The target is the SecDF P1 head subdomain domain-containing protein from Paracoccus, shown here as a single chain that may be one domain of the full protein. SecDF helps bacteria move proteins across their inner membrane.

Target sequence: MSLIRPIIAGAMTLLALVSPAMAETLNLRVTGGQISDSGDTLNVELARQSQRDFATFTQLHVGQRMAIMLDDKVLISPMLRGPIFASSGQLSLPLLLSPEEVVALRDRLGSGKLFLRVTAPAQ

The binder is a nanobody, a single antibody domain that usually grips its target with three loops, CDR1, CDR2 and CDR3. Residues are numbered sequentially along each chain, not by an antibody scheme.

Starting binder: QVQLVESGGGLVQAGGSLRLSCAASGIFFDYYYMAWYRQDPGKQRALVARILDERHIIYDDSVKGRFTISRDNAKNTVHLQMNSLKPEDTAVYYCNAFLIFKGTDYWGQGTQVTVSS

All three loops of the starting design touched the target. In CDR1, the binder's Asp30 formed a salt bridge with the target's Arg81, Tyr31 hydrogen-bonded to the backbone of Arg81 and Gly82, and Tyr33 lay against Pro94. In CDR2, Arg50 paired with the target's Asp40, while Leu52 met Ile76 and Ile58 met Leu96. In CDR3, Phe98 rested on Thr41 and Ser92, and Ile100 on Ile76. Phe101 sat among the target's Ile68, Ile84, Leu91 and Leu93, with a backbone-to-backbone hydrogen bond to Ser92.

Structures and binding verdicts alike came from a computer model; nothing was measured at the bench. Each trial was compared with the incumbent, the best design so far.

## Trial 1: F98Y

This CDR3 substitution adds a hydroxyl to an aromatic ring. It was predicted to be harmless, with affinity about the same, and the incumbent stayed. Phe98 had packed against the target's Thr41 and Ser92. Tyr98 kept Ser92, lost Thr41 and gained a hydrogen bond to Asn43. Nearby, the backbone hydrogen bond to Ser92 passed from the binder's Phe101 to Ile100. One polar contact gained for one packing contact lost may explain the even result.

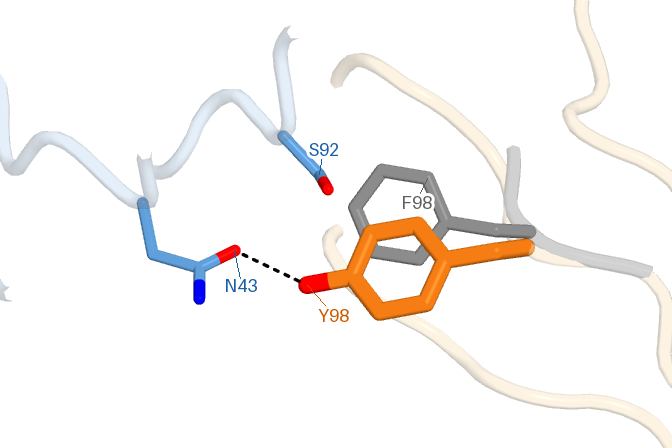
F98Y, with the old binder laid onto the new pose: old side chain gray, new one orange, and the target's Asn43 and Ser92 blue. Only one of the repeated predictions is pictured each time, with dashes for its possible hydrogen bonds; some don't hold up in repeat predictions, and the text doesn't count them.

## Trial 2: K102Y

Near the end of CDR3, a charged, flexible lysine was replaced by tyrosine. The variant was a better predicted binder and became the incumbent, so Tyr102 was carried forward. Lys102 had made only slight contact with the target's Ser92. The side chain of Tyr102 instead hydrogen-bonded to the backbone of Phe85. The likely gain is a definite contact where the lysine's charge had found no partner.

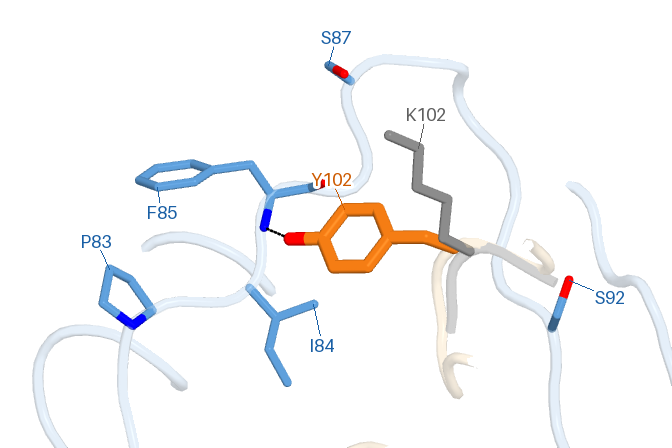
K102Y, with the target's Pro83, Ile84, Phe85, Ser87 and Ser92.

## Trial 3: G103L

The next position along, a glycine with no side chain, received a bulky leucine. Predicted affinity was lower, and the incumbent stayed. Gly103 had only grazed the target's Ser92, whereas Leu103 packed against both Asn43 and Ser92. At the other end of the interface, the binder's Asp30 lost its packing on Arg81. More contact did not mean better binding here, perhaps because a greasy side chain gains little beside two polar residues.

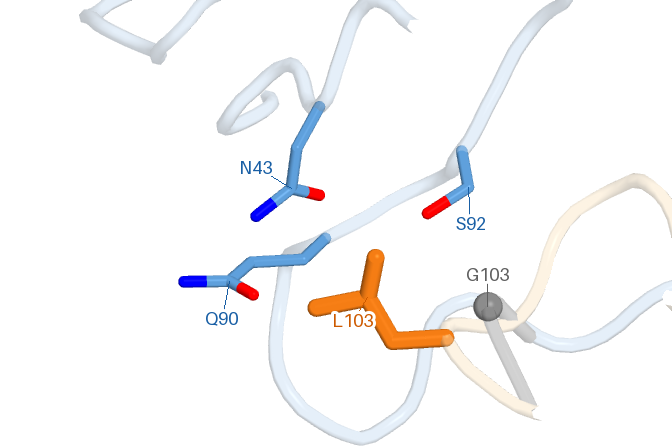
G103L, with the target's Asn43, Gln90 and Ser92.

## Trial 4: F28Y + Y33F + G103L

Two CDR1 substitutions joined the leucine from the previous trial. Together they made a poorer predicted binder, and none was kept. Tyr28 packed against the target's Arg81, which Phe28 had not reached. Phe33 held the same place on Pro94 as Tyr33 had. Leu103 again lay on Ser92, and Asp30 again lost its packing on Arg81. Since G103L alone had already lowered predicted affinity, it may account for the loss, but this trial cannot judge the other two.

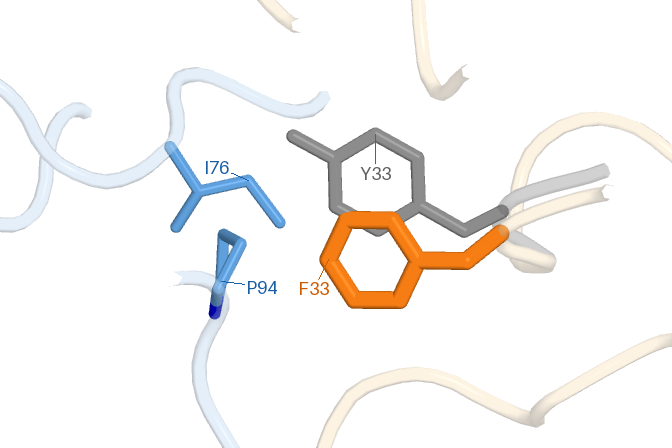
Y33F, with the target's Ile76 and Pro94.

## Trial 5: R50H + F101L

One substitution fell in CDR2 and one in CDR3. The pair was predicted to be very harmful, and the incumbent stayed. In the incumbent, the side chain of Arg50 hydrogen-bonded to the backbone of the target's Leu95, and Phe101 packed among Met66, Ile68, Pro78, Ile84, Leu91 and Leu93. With both changed, the model could not place the binder confidently. Leucine is smaller than phenylalanine and has no ring, so it may have filled that greasy site poorly, but the histidine could share the blame.

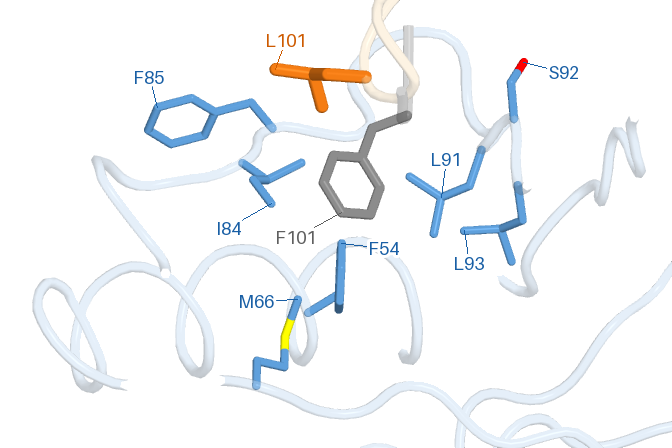
F101L, laid onto the earlier design's pose, with the target's Phe54, Met66, Ile84, Phe85, Leu91, Ser92 and Leu93.

## Trial 6: F101Y

Here position 101 changed alone, and only by a hydroxyl. Predicted affinity was far lower, and Phe101 stayed. Its neighbors on the target were mostly hydrophobic: Met66, Ile68, Pro78, Ile84, Leu91 and Leu93. No reliable placement was predicted for Tyr101. The probable reason is that a polar hydroxyl is costly in such greasy surroundings.

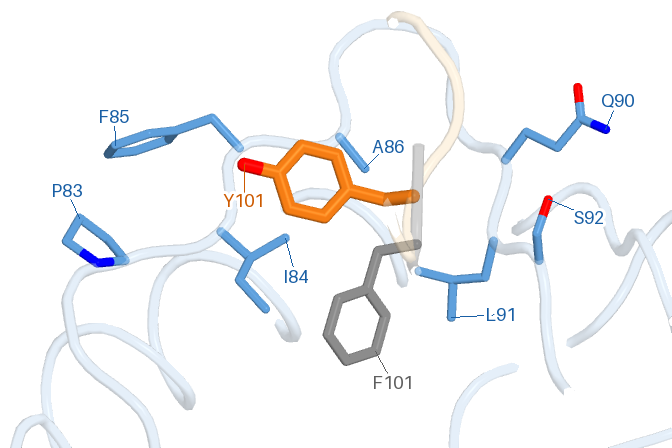
F101Y, with the target's Pro83, Ile84, Phe85, Ala86, Gln90, Leu91 and Ser92.

## Trial 7: Y33I + R50N

This trial replaced an aromatic residue in CDR1 and a charged one in CDR2. It gave a poorer predicted binder, and neither change was kept. Ile33 still packed against the target's Pro94, as Tyr33 had. Asn50 made no lasting contact, so the hydrogen bond from Arg50 to the backbone of Leu95 was gone. Asparagine is shorter than arginine, which may be why the contact vanished, though the isoleucine may also have contributed.

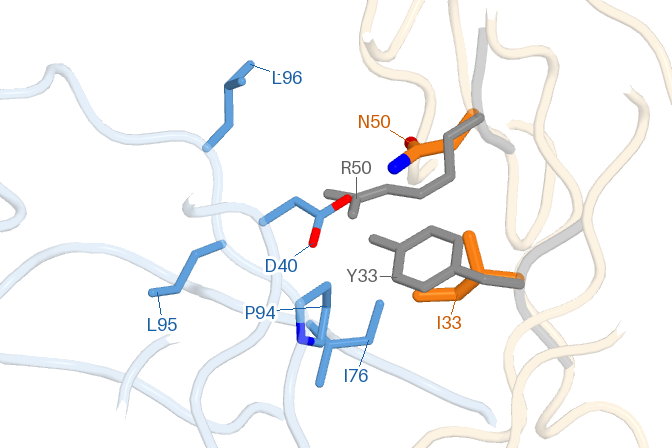
Y33I and R50N, with the target's Asp40, Ile76, Pro94, Leu95 and Leu96.

## Trial 8: F28Y + D30E + R55E

Two CDR1 substitutions were combined with a charge reversal in CDR2. The trio was a better predicted binder, and all three were carried forward. The binder shifted on the target. Tyr28 packed against Arg81, while Glu30 gave up Asp30's salt bridge with Arg81 for one with Arg65, plus a hydrogen bond to the backbone of Met79. Arg55 had sat close to Arg65, a like charge; Glu55 only brushed Leu96. Removing that repulsion probably helped, but the trial does not separate the three.

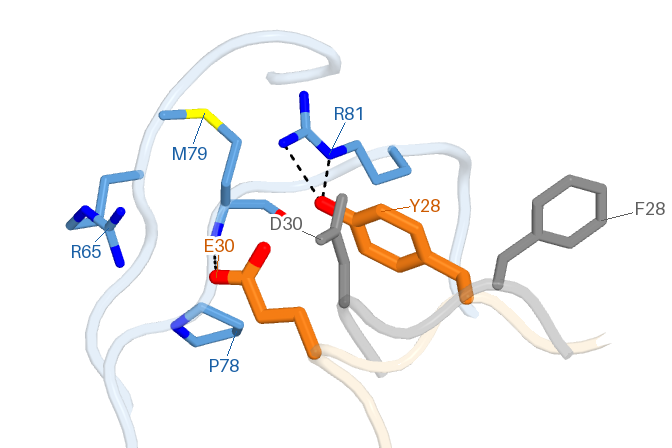
F28Y and D30E, with the target's Arg65, Pro78, Met79 and Arg81.

## Trial 9: F29M + Y33F

Both substitutions lay in CDR1. Predicted affinity was higher, and Met29 and Phe33 joined the incumbent. The contacts do not explain why. Neither Phe29 nor Met29 touched the target steadily, Phe33 packed on Pro94 just as Tyr33 had, and the binder's Leu52 even lost its contact with Ile76. At least the hydroxyl of Tyr33 seems not to have been needed in this setting.

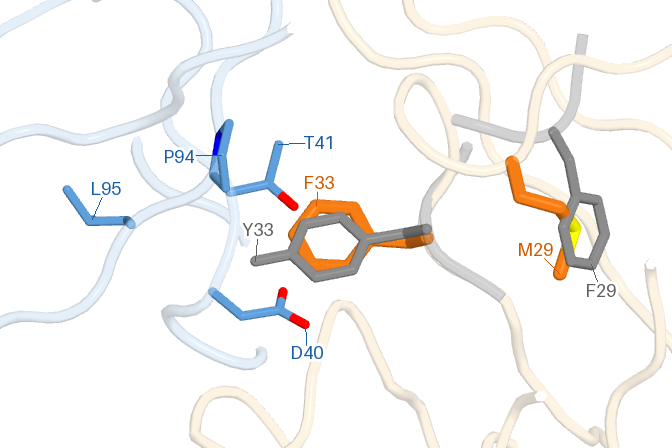
F29M and Y33F, with the target's Asp40, Thr41, Pro94 and Leu95.

## Trial 10: F33P + F101I + G103A

One CDR1 position and two CDR3 positions changed together. The result was a far poorer predicted binder, and the incumbent stayed. Phe33 had packed on the target's Pro94, Phe101 among hydrophobic residues that now included Ile76, and Gly103 had lightly met Ser92. None of the replacements was placed with confidence. Isoleucine lacks the aromatic ring of Phe101, a plausible weakness given the earlier trials there, but the three effects cannot be divided.

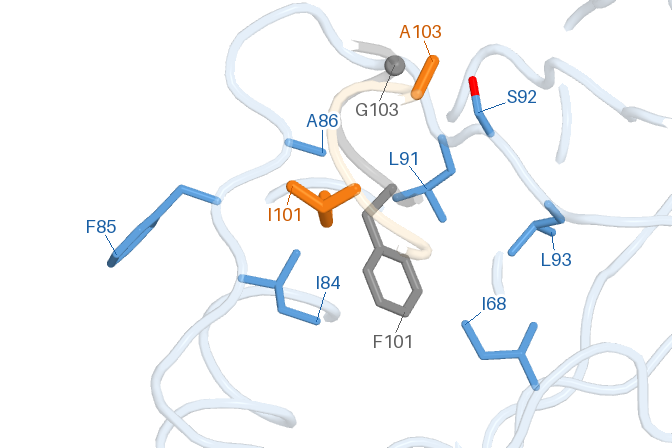
F101I and G103A, with the target's Ile68, Ile84, Phe85, Ala86, Leu91, Ser92 and Leu93.

## Trial 11: Y31N + R50H + L52W

This set touched CDR1 once and CDR2 twice. It was predicted to be very harmful, and nothing was kept. Tyr31 had packed on the target's Pro78 and Arg81 and hydrogen-bonded to the backbone of Met79 and Arg81. Arg50 had formed a salt bridge with Asp40, and Leu52 had rested on Pro94. The variant had no trustworthy pose. Asparagine has no ring to replace Tyr31's packing, which may be part of the loss.

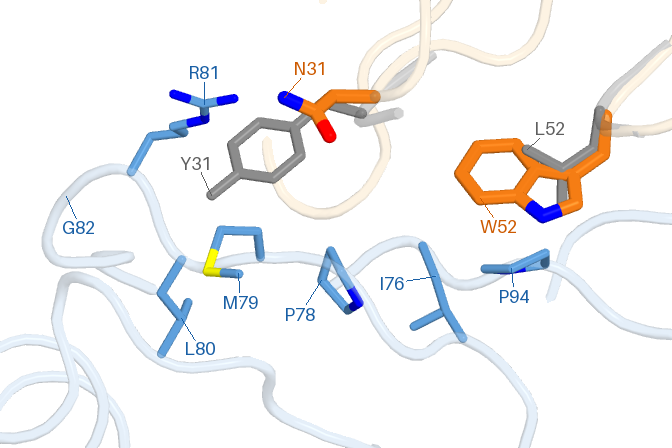
Y31N and L52W, laid onto the earlier design's pose, with the target's Ile76, Pro78, Met79, Leu80, Arg81, Gly82 and Pro94.

## Trial 12: Y28Q + F98T + Y102T

Three aromatic residues gave way to smaller or non-aromatic polar ones. Predicted affinity was much lower, and the incumbent stayed. Tyr28 had packed on the target's Arg81, Phe98 on Thr41 and Ser92, and Tyr102 on Ile84 while hydrogen-bonding to the backbone of Phe85. The new side chains could not be placed reliably. Losing three rings at once probably removed too much packing, though no single position can be blamed.

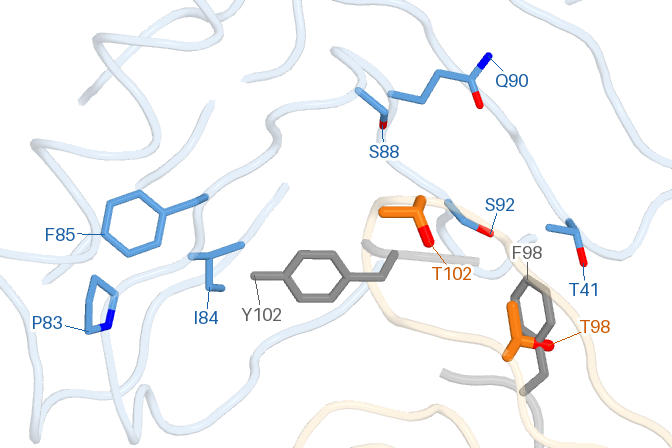
F98T and Y102T, with the target's Thr41, Pro83, Ile84, Phe85, Ser88, Gln90 and Ser92.

## Trial 13: F98W + I100L + F101L

All three substitutions swapped one hydrophobic CDR3 residue for another. The variant was a far poorer predicted binder and was not kept. Phe98 had touched the target's Thr41 and Ser92, Ile100 had touched Ile76 and Pro94, and Phe101 had held its broad hydrophobic contacts. The new loop had no dependable pose. Greasiness alone was evidently not enough; size and shape may matter here too, and Leu101 was again among the changes.

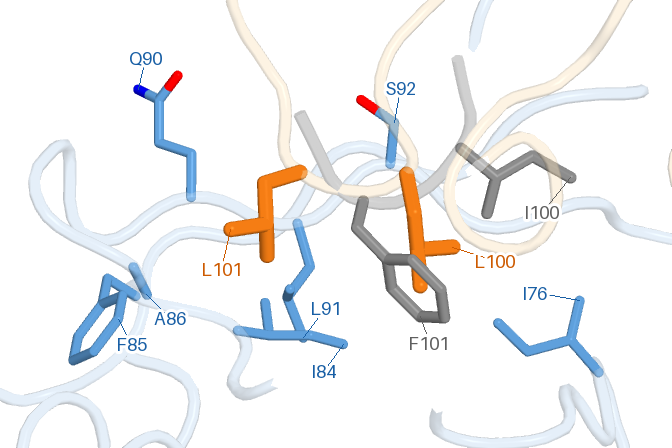
I100L and F101L, with the target's Ile76, Ile84, Phe85, Ala86, Gln90, Leu91 and Ser92.

## Trial 14: G103L

The leucine from trial 3 returned, alone, on the newer incumbent. It was again predicted to be harmful, this time severely, and Gly103 stayed. The glycine had barely met the target's Ser92, and the leucine was not placed with any certainty. Bulk at this position is the likely problem.

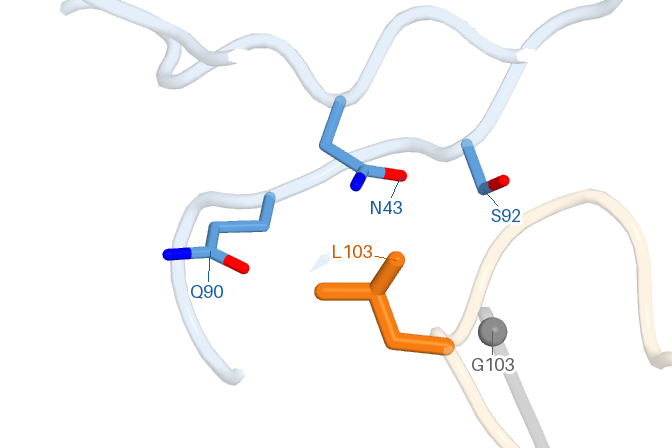
G103L on the newer incumbent, with the target's Asn43, Gln90 and Ser92.

## Trial 15: R50I + H56N

Both substitutions were in CDR2. Predicted affinity fell far below the incumbent's, and neither was carried forward. Arg50 had packed on the target's Asp40 and formed a salt bridge with it, while His56 had packed on Leu96. The altered loop had no confident placement. Isoleucine carries no charge to pair with Asp40, a likely handicap, though the asparagine may have added to it.

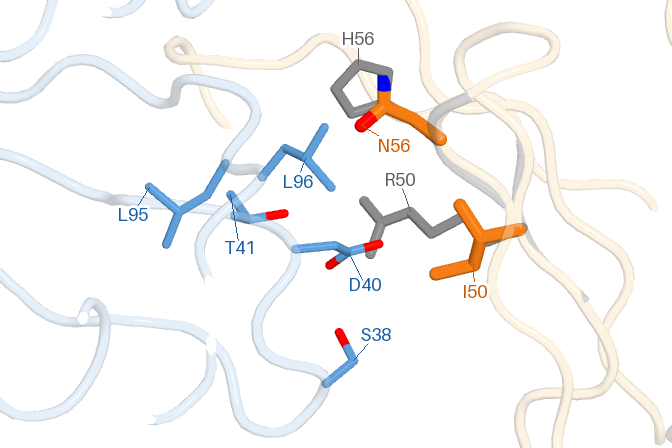
R50I and H56N, laid onto the earlier design's pose, with the target's Ser38, Asp40, Thr41, Leu95 and Leu96.

## Trial 16: L52A + Y102S + D105N

Two side chains were trimmed, and an aspartate lost its charge. This was a far better predicted binder, and all three substitutions were carried forward. Ala52 still packed on the target's Pro94. Ser102 lost Tyr102's contacts with Ile84 and Phe85, and position 105 touched nothing steadily before or after. Arg50 lost its salt bridge with Asp40, but Tyr31 regained its hydrogen bond to the backbone of Gly82 and packed on Ile84, and Phe33 reached Ser92. Smaller side chains may have let the aromatic ones settle better, but the contacts do not fully account for so large a gain.

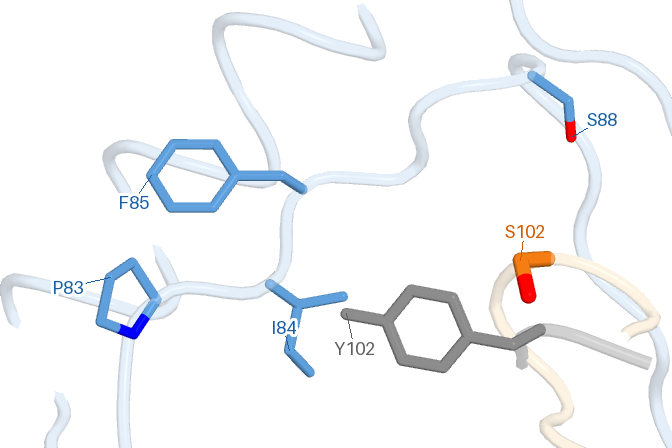
Y102S, with the target's Pro83, Ile84, Phe85 and Ser88.

## Trial 17: E30Y + D53G + F98Y

The substitutions fell one in each loop. Together they were predicted to be very harmful, and the incumbent stayed. Glu30 had formed a salt bridge with the target's Arg65; Tyr30 packed on Pro78 and Met79 without it. Asp53's faint contact with Leu75 and Ile76 disappeared. Tyr98 kept its packing on Ser92 and added a hydrogen bond to it. The lost negative charge opposite Arg65 is the likeliest culprit, since F98Y alone had been neutral in an earlier incumbent, but the trial does not prove it.

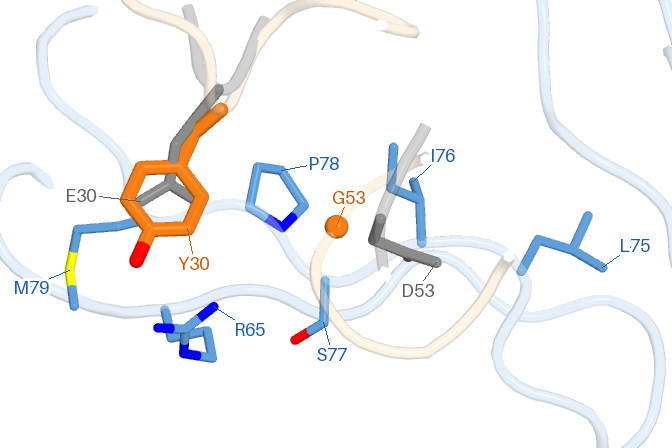
E30Y and D53G, with the target's Arg65, Leu75, Ile76, Ser77, Pro78 and Met79.

## Trial 18: F33I + H56F + I58K

One CDR1 substitution accompanied two in CDR2. The variant was a far poorer predicted binder, and none was kept. Ile33 held the target's Pro94 but lost Ser92 and Leu93, perhaps because it is smaller than phenylalanine. Yet Phe56 spread over Leu75, Pro94, Leu95 and Leu96, and Lys58 gained a salt bridge with Asp40. Those added contacts make the size of the loss hard to explain.

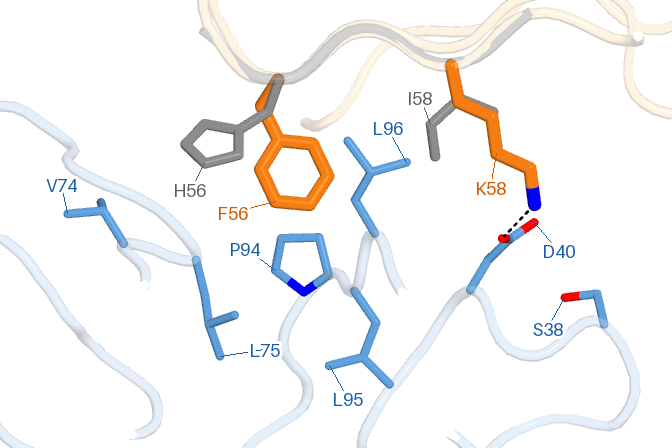
H56F and I58K, with the old binder laid onto the new pose and the target's Ser38, Asp40, Val74, Leu75, Pro94, Leu95 and Leu96.

## The final design

The best design overall was the one from trial 16, with far higher predicted affinity than the start. It carries F28Y, F29M, D30E, Y33F, L52A, R55E, K102S and D105N.

Final binder: QVQLVESGGGLVQAGGSLRLSCAASGIYMEYYFMAWYRQDPGKQRALVARIADEEHIIYDDSVKGRFTISRDNAKNTVHLQMNSLKPEDTAVYYCNAFLIFSGTNYWGQGTQVTVSS

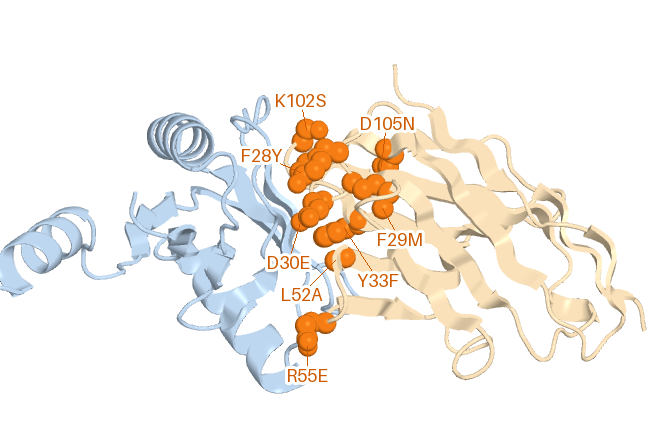
The whole final complex, with the target pale blue, the binder pale orange, and side chains that differ from the start shown as orange spheres.

## What this target wants from a binder

The clearest lesson concerns CDR3. The predictions favor phenylalanine at 101, facing a hydrophobic patch that includes the target's Ile84 and Leu91. Tyrosine alone was severely harmful there, and leucine and isoleucine appeared only in sets that fared just as badly. Position 103 favors glycine: leucine alone was harmful twice. Position 98 suits an aromatic residue, with tyrosine neutral when tested alone. At 102, tyrosine beat lysine, and serine arrived with the largest gain, though in company.

In CDR1, an acid at 30 suits the target's Arg65 and Arg81, and tyrosines at 28 and 31 suit the stretch from Pro78 to Gly82. An aromatic residue at 33 suits Pro94. Replacements without these features fared poorly, but always in combination.

In CDR2, arginine at 50 is worth keeping near the target's Asp40. Histidine, asparagine and isoleucine all came in poorer sets, though none was tested alone. Alanine is enough at 52, and a positive charge at 55 is best avoided near Arg65.

Overall, the predictions favor aromatic packing, acids facing the target's arginines, and little bulk at 103. They also warn against counting contacts: several variants gained some and were still poorer predicted binders.